# Editing a nanobody against an actinomycete nuclease

The target is a nuclease from Actinomycetes, or possibly one domain of it: MKEKHLENELKKSVAAIGGICRKLVSPGVTGVPDRICLKSGRVIFAEVKAPGAKPRPIQNRRIKQLQGQGFQVFVVDSVDGIAEVADALQAA

The starting nanobody, numbered sequentially along its chain: QWQLVESGGGLVQAGGSLRLSCTASGFTISNDPMGWYRQTAGNEREWVAAIFLGGGTYYADSVKGRFTISRDNAKNTVYLQMNSLKPEDTAVYYCAAIGYDEDYPDYVLYYWGQGTPVTVSS

Backbone model:
């Protein structure tokens, strides 16, 4: 499964539960998570990777910075990871 | 040419049950997340329930425990079982398939049915 296909499945799945999944771009700041997912006042960041791939060191630093501000950040490398994002957006 | 057709709506008394069906033609539902939405006059469509490719199901808080979404891939059909119906469930119910736009890949495409009206009387 390619990273792009997994990213498309994430977008569709977030939309399917009434949420919004947008590309996150931060000019001048590298390594931010690929996606910001929004639903019902919840904000979830997601870094999409091909199966078995891991975030680069700069990406891990950005993940920790966001987590330090109280946000959930998921590394999504499978359809199970997409379900985890959906569960978090649903506030279960 | 593709189509989603909802059926099973009608008039039911509060506390009653209905089962909605949504049958696809021209495409296969097993490859997309599917959802049910509803709409009352003057309002935007409200998300109700979703079923993912892996079989996970999700529900709006207002219907949790009362509604069940399911899928029969052999019949190319998605169902919404609605139990313990309330007058506030009165709406036109729409089935949707969720795809993506290759020309605008940051957007999703909704494939909507025509809707099936549900009225819950007191």

All structures and effects on binding described here come from computational prediction, not from laboratory measurement.

## Along the target's N-terminal helix

The first mutant combines Ala50Met in the binder's CDR2 loop with Tyr100Glu in CDR3. Ala50 rests against the target's Ala16 and Ile17, and Tyr100 against Asn8 on the same helix. Together, the edits are predicted to hurt binding.

Met50 reaches target Ser13 and Glu100 hydrogen-bonds to Asn8, but the binder's Tyr37, Trp47 and Phe52 all lose contacts. Methionine may be crowding its neighbours, although either edit could be responsible. The starting design remains the parent sequence, the one on which the next mutant is built.

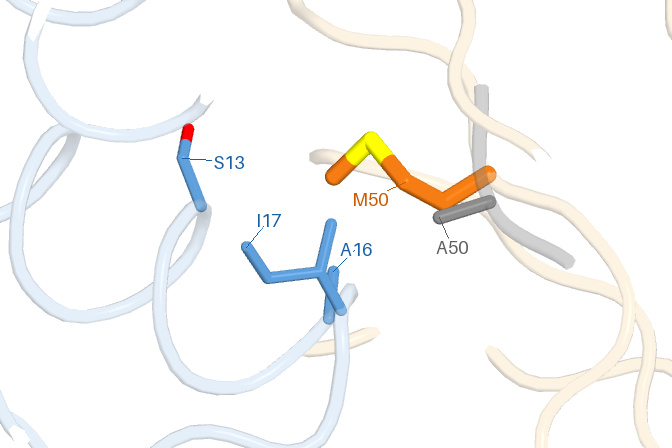
Ala50Met, with the old side chain in gray, the new one in orange, and target Ser13, Ala16 and Ile17 in blue. Each close-up shows one of several predicted models, with close polar atoms joined by dashes; the text counts only contacts that most of the models share.

Leu53Thr replaces a CDR2 leucine that lies against the target's Glu9. Following this edit, the binder is expected to bind more tightly. Thr53 hydrogen-bonds to Glu9, and a compact, less greasy side chain plausibly suits this charged neighbour better than leucine does. Thr53 joins the parent sequence.

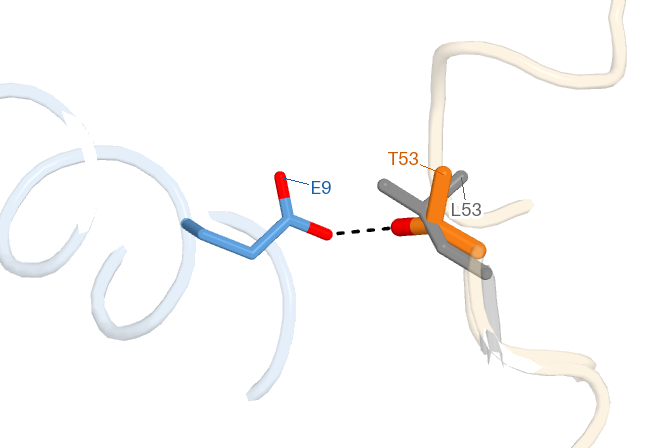
Leu53Thr beside target Glu9.

Next, Thr53Lys replaces that hydrogen-bonding threonine, while Gly99Asp changes a CDR3 glycine that only grazes target Lys12. For this mutant, the modelled interface binds worse. Lys53 merely brushes the target's His5 and Glu9, and Asp99 remains at the fringe of Lys12. Opposite charges are nearby in both places, yet neither pair forms a salt bridge. Both edits are dropped.

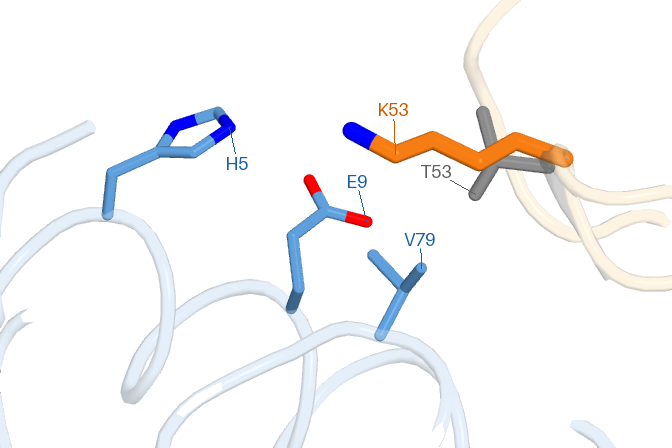
Thr53Lys with target His5, Glu9 and Val79.

Glu102Tyr and Tyr110Glu both fall in CDR3. Glu102 has no consistent partner on the target, whereas Tyr110 hydrogen-bonds to the backbone of target Ala15. In the prediction, the pair neither helps nor hurts binding.

Neither new residue holds a contact, while the binder's Pro33 and Ile98 now meet target Ala16 and Ala15, respectively. The Tyr110 hydrogen bond may be dispensable, or the added packing may offset its loss. The parent sequence stands.

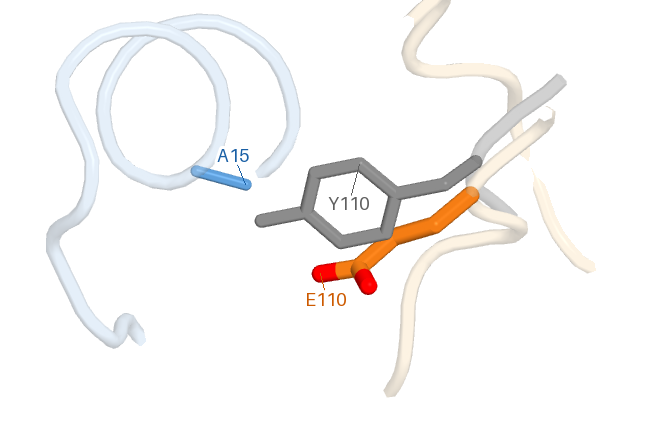
Tyr110Glu near target Ala15.

## Across the two target helices

Tyr58Asn in CDR2 comes with Gly99Tyr, at the glycine that skims target Lys12. Tyr58 spans two target helices: it lies against Ile17 on one and Ala86 and Asp87 on the other, and hydrogen-bonds to Asp87 and the Ala83 backbone. With these edits, the binder is predicted to bind less tightly.

Asn58 keeps a bond to Asp87 and touches target Gln90 but gives up the ring's other contacts, and Tyr99 finds no lasting partner. Losing the cover over hydrophobic Ile17 and Ala86 is a likely cause, though the two edits cannot be separated here. Neither is kept.

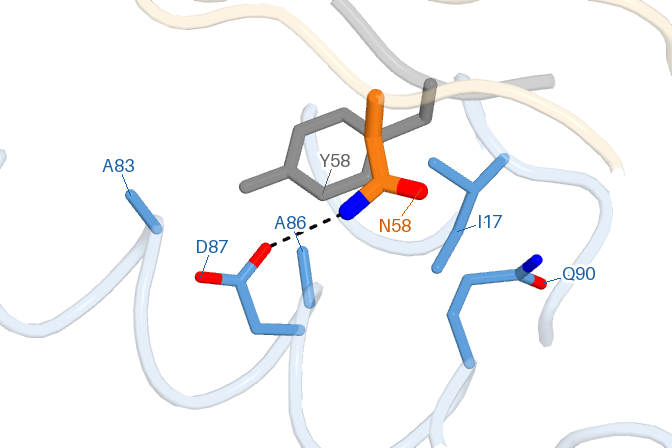
Tyr58Asn among target Ile17, Ala83, Ala86, Asp87 and Gln90.

Gly56Arg adds a side chain at a CDR2 position with no stable target contact, and Tyr100His changes the ring that leans on target Asn8. This mutant's interface is computed to bind better.

Arg56 lies along target Ala83 and forms a salt bridge with Asp87. His100 stays against Asn8 and hydrogen-bonds to both it and target Lys11, as a ring whose nitrogens can donate or accept is well placed to do. Either edit could explain the gain, and both enter the parent sequence.

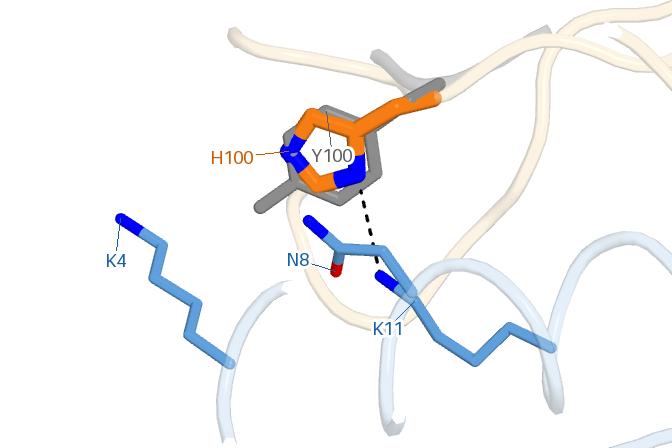
Tyr100His with target Lys4, Asn8 and Lys11.

Pro33Gly removes a CDR1 ring that sits against target Lys12. The edit is predicted to hurt binding. Gly33 makes no dependable contact, and the effect spreads: the binder's Ala50 leaves target Ala16, and its Tyr58 and Tyr110 lose their hydrogen bonds to the target backbone. Proline restricts a chain while glycine frees it, so Pro33 probably helps hold the binding surface in shape. It stays.

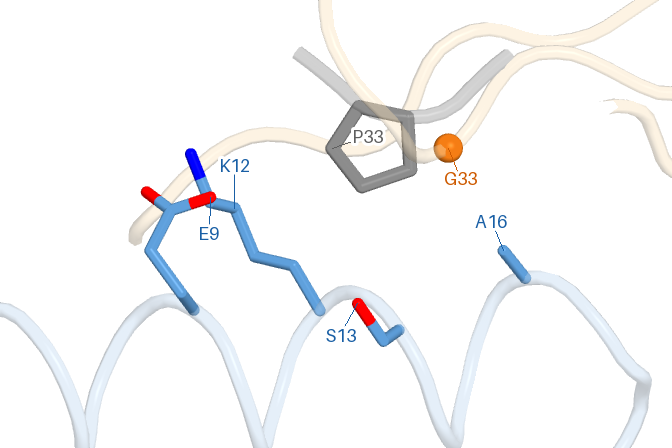
Pro33Gly facing target Glu9, Lys12, Ser13 and Ala16.

Tyr58Leu changes only the tyrosine that bridges target Ile17 and the helix bearing Ala83, Ala86 and Asp87. After this edit, the binder is expected to hold the target less tightly.

Leu58 still meets Ala86 and Asp87, but it misses Ile17 and its side chain cannot hydrogen-bond. The binder's Tyr59 also loses its backbone bond to target Gln90. Hydrophobicity alone seems insufficient at a position where tyrosine offers reach, a flat face and a polar tip. The parent sequence keeps Tyr58.

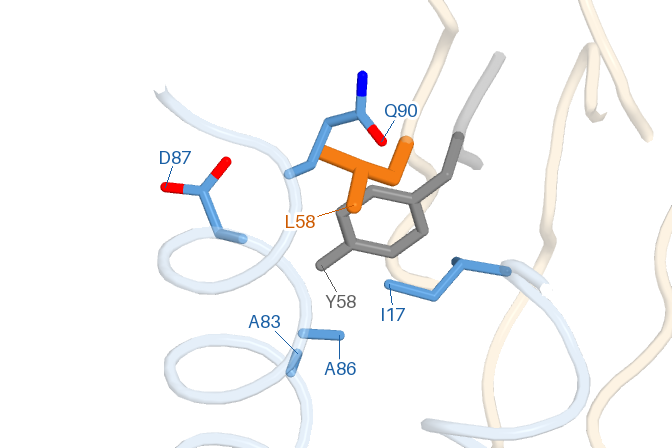
Tyr58Leu among target Ile17, Ala83, Ala86, Asp87 and Gln90.

## Around the target's charged side chains

Thr53Arg replaces the threonine that hydrogen-bonds to target Glu9. The resulting interface is predicted to bind about as well as before. Arg53 rests against Glu9 and forms a salt bridge with it. Such a bridge can return little once the cost of shedding water and ordering a long side chain is paid, which may explain the tie. Thr53 is retained.

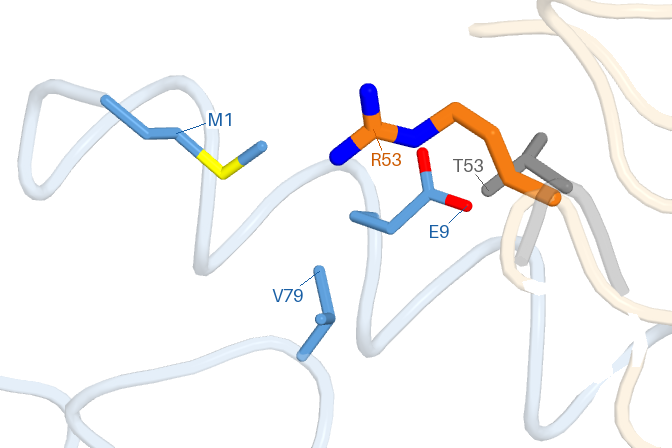
Thr53Arg with target Met1, Glu9 and Val79.

Asp32Asn neutralizes a CDR1 residue that forms a salt bridge with target Lys12, and Val108Ser replaces a CDR3 valine nestled against target Lys11, Lys12 and Ala15. The combination has no clear effect on computed binding.

Asn32 hardly reaches Lys12, Ser108 hydrogen-bonds to the Lys11 backbone, and the binder's Tyr110 settles against Ala15. The new contacts may balance the lost ones, or the originals may contribute little. Neither edit is carried forward.

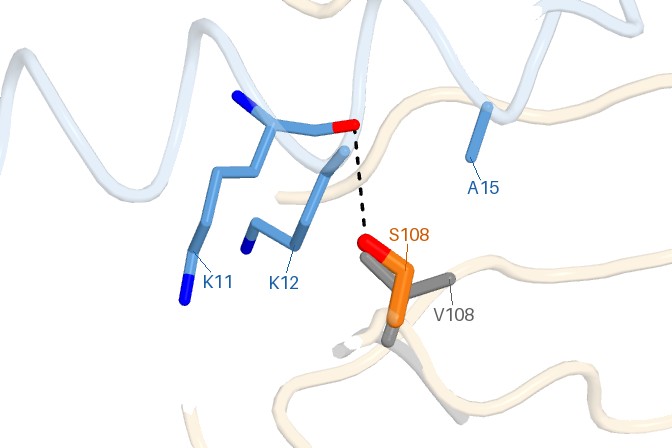
Val108Ser beside target Lys11, Lys12 and Ala15.

Ile98Val and Tyr107Lys alter two CDR3 residues: Ile98 touches target Lys12 and Ala16, and Tyr107 touches Arg22 on a target strand. This binder is expected to bind about as tightly as the parent sequence.

Val98 keeps both partners, while Lys107 only skims target Lys11. The binder's His100 trades its hydrogen bond to Lys11 for contact with Lys12, which its Val108 no longer meets. This region appears to tolerate some rearrangement, and the parent sequence is unchanged.

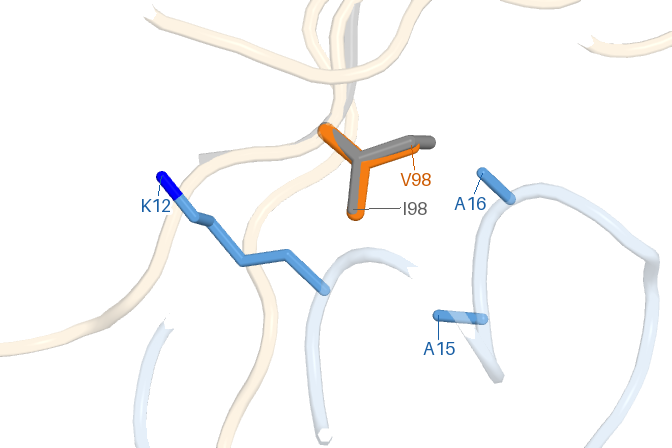
Ile98Val facing target Lys12, Ala15 and Ala16.

Arg56Ser removes the arginine that lies along target Ala83 and pairs with Asp87. For this mutant, the modelled interface binds much the same. Ser56 only brushes Ala83, and the binder's Tyr107 gains a backbone hydrogen bond to target Lys11.

The salt bridge therefore looks dispensable. This hints that His100 supplies much of the earlier gain, although serine is not the original glycine, so the comparison is imperfect. Arg56 remains.

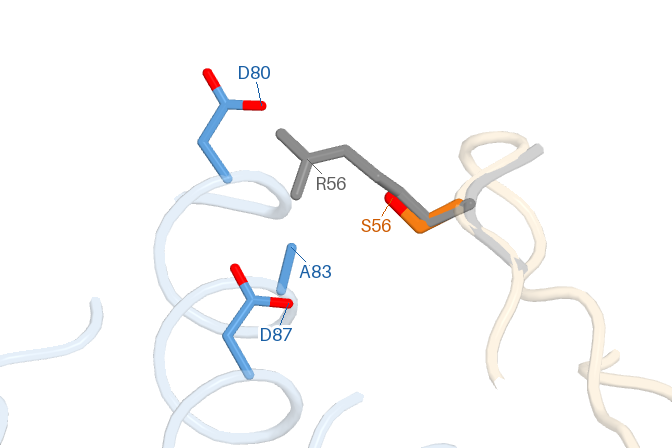
Arg56Ser near target Asp80, Ala83 and Asp87.

## The Ala16 and Ile17 patch on the target and its surroundings

Gly54Ser changes a CDR2 residue with no regular target contact, and Ile98Val again trims the side chain against target Lys12 and Ala16. Evaluated together, the edits are predicted to help binding.

Ser54 still has no regular partner and Val98 touches the same residues as isoleucine, so the contacts do not explain the gain. Both edits pass into the parent sequence.

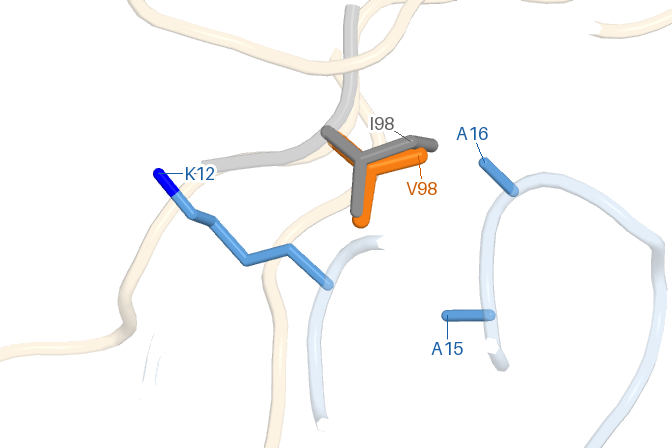
Ile98Val, from the mutant that includes Gly54Ser, with target Lys12, Ala15 and Ala16.

Val98Ile reverses one of those edits, at the valine now touching target Lys12 and Ala16. Following the reversal, the binder is expected to bind about equally tightly. Ile98 meets the same partners, so the two branched residues look interchangeable. That points to Ser54 as the likelier source of the preceding gain, perhaps because it makes CDR2 less flexible. The parent sequence keeps Val98.

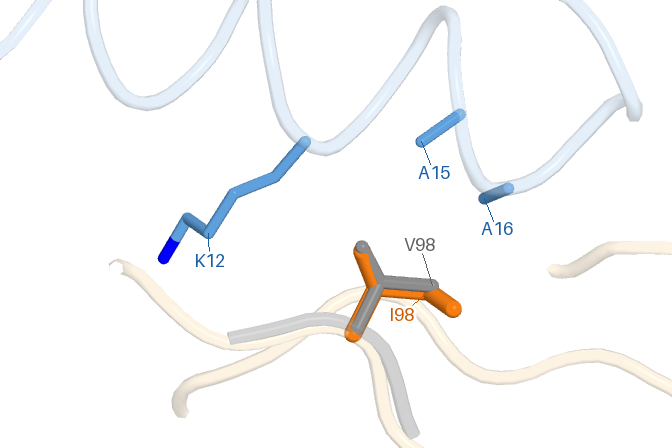
Val98Ile facing target Lys12, Ala15 and Ala16.

Ala50Glu replaces the CDR2 alanine whose methyl group meets target Ala16 and Ile17. This interface is predicted to bind far worse.

Glu50 touches Ala16 but loses Ile17. In the binder's framework, Tyr37 loses its bond to the target's Ala15 backbone and Trp47 parts from target Lys39. A new salt bridge between binder Asp106 and target Arg22 does not make up the difference. The likely problem is a larger, charged group pressed into a snug nonpolar site without a countercharge. Ala50 stays.

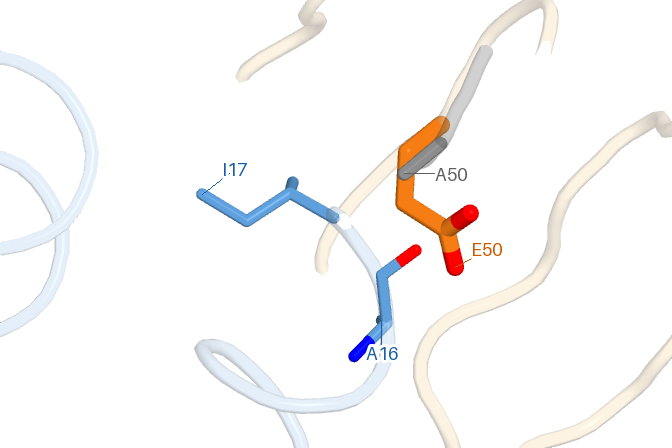
Ala50Glu against target Ala16 and Ile17.

Tyr58His puts a different ring in place of the tyrosine spanning the two target helices, and Tyr107Val replaces the one resting on target Arg22. The pair hurts predicted binding.

His58 remains well connected, touching target Ile17, Ala83 and Ala86 and hydrogen-bonding to Asp87 and Gln90. Val107 has no lasting contact, however, and the binder's Ala50 slips off Ile17 while its Asp106 slips off Arg22. Either edit could carry the cost, and neither is adopted.

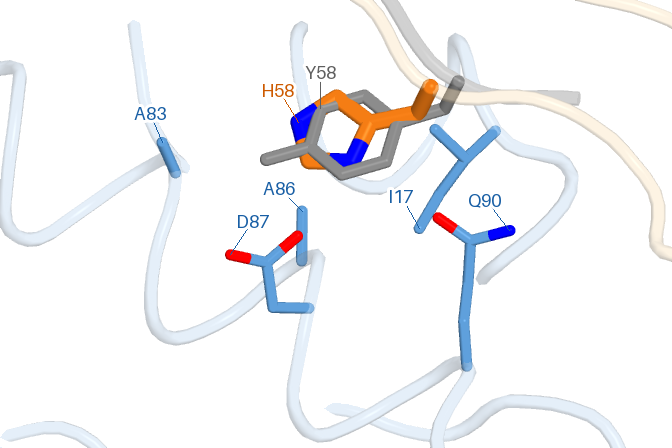
Tyr58His among target Ile17, Ala83, Ala86, Asp87 and Gln90.

Val98Trp enlarges the residue facing target Lys12 and Ala16, while Tyr107Val again removes the ring beside target Arg22. With both edits, the binder is expected to bind less tightly.

Trp98 adds contact with target Ala15, but Val107 is again without a partner, binder Asp106 no longer lies against Arg22, and binder Val108 loses Lys12. Tryptophan may crowd the site. Since both mutants containing Val107 fare worse, lost packing around Arg22 is also a plausible cause. The parent sequence holds.

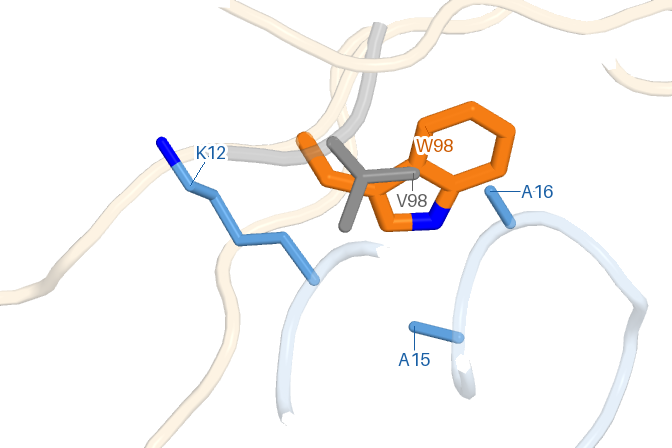
Val98Trp facing target Lys12, Ala15 and Ala16.

Thr53Val swaps a hydroxyl for a methyl on the residue that touches and hydrogen-bonds to target Glu9. The computed interface binds about the same. Val53 only grazes Glu9, so the hydrogen bond appears unnecessary. With threonine, valine and arginine faring alike, the gain from Leu53Thr may owe more to removing an ill-fitting leucine than to adding a bond. Thr53 is kept.

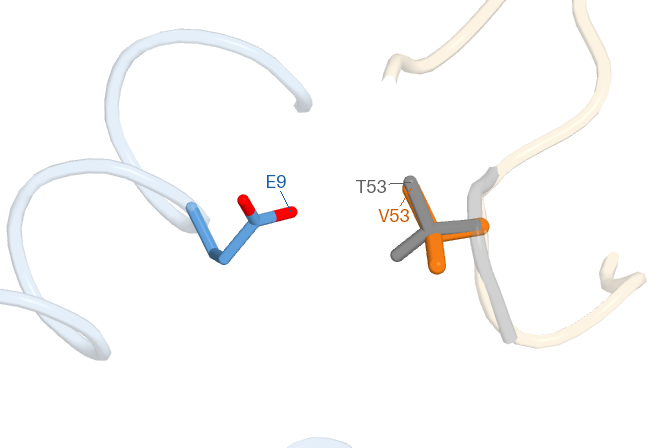
Thr53Val beside target Glu9.

## The whole interface

The best design carries Leu53Thr, Gly54Ser, Gly56Arg, Ile98Val and Tyr100His. It is predicted to bind far better than the starting nanobody, and its interface is modelled with confidence.

Its sequence is: QWQLVESGGGLVQAGGSLRLSCTASGFTISNDPMGWYRQTAGNEREWVAAIFTSGRTYYADSVKGRFTISRDNAKNTVYLQMNSLKPEDTAVYYCAAVGHDEDYPDYVLYYWGQGTPVTVSS

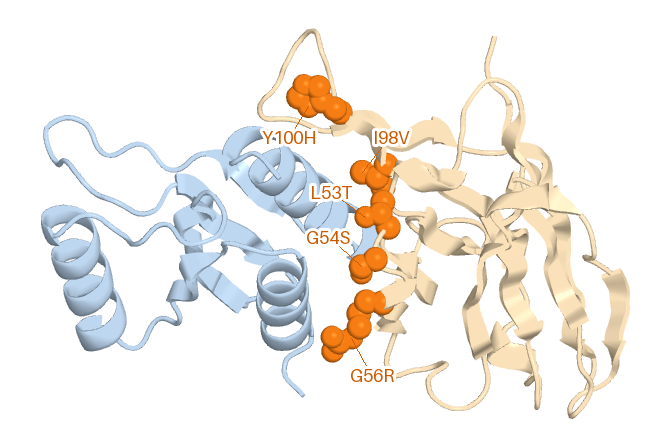
The final complex, with the target in pale blue, the binder in pale orange, and side chains that differ from the start as orange spheres.

The predictions favor a binder that fits closely over the target's Ala16 and Ile17 and extends onto the helix bearing Ala86 and Asp87. On the binder, that means a small nonpolar alanine at 50, a rigid proline at 33 and a tyrosine at 58. Trp47 and Phe52 cover the same patch, though no mutant tests them.

Around this centre, the favored binder has valine or isoleucine at 98, histidine at 100 near target Asn8 and Lys11, and probably serine at 54 and tyrosine at 107. Position 53 accepts threonine, valine or arginine, and 56 accepts arginine or serine.

The predictions argue most strongly against glutamate at 50, and also against glycine at 33 and leucine at 53 or 58. Bulk at 50 or 98, other replacements for Tyr58, lysine at 53, glutamate at 100, valine at 107 and side chains at 99 are suspect, though seen only in paired edits. Individual salt bridges to the target's Glu9, Lys12 or Asp87 seem to matter less to predicted binding than preserving the close fit over Ala16 and Ile17.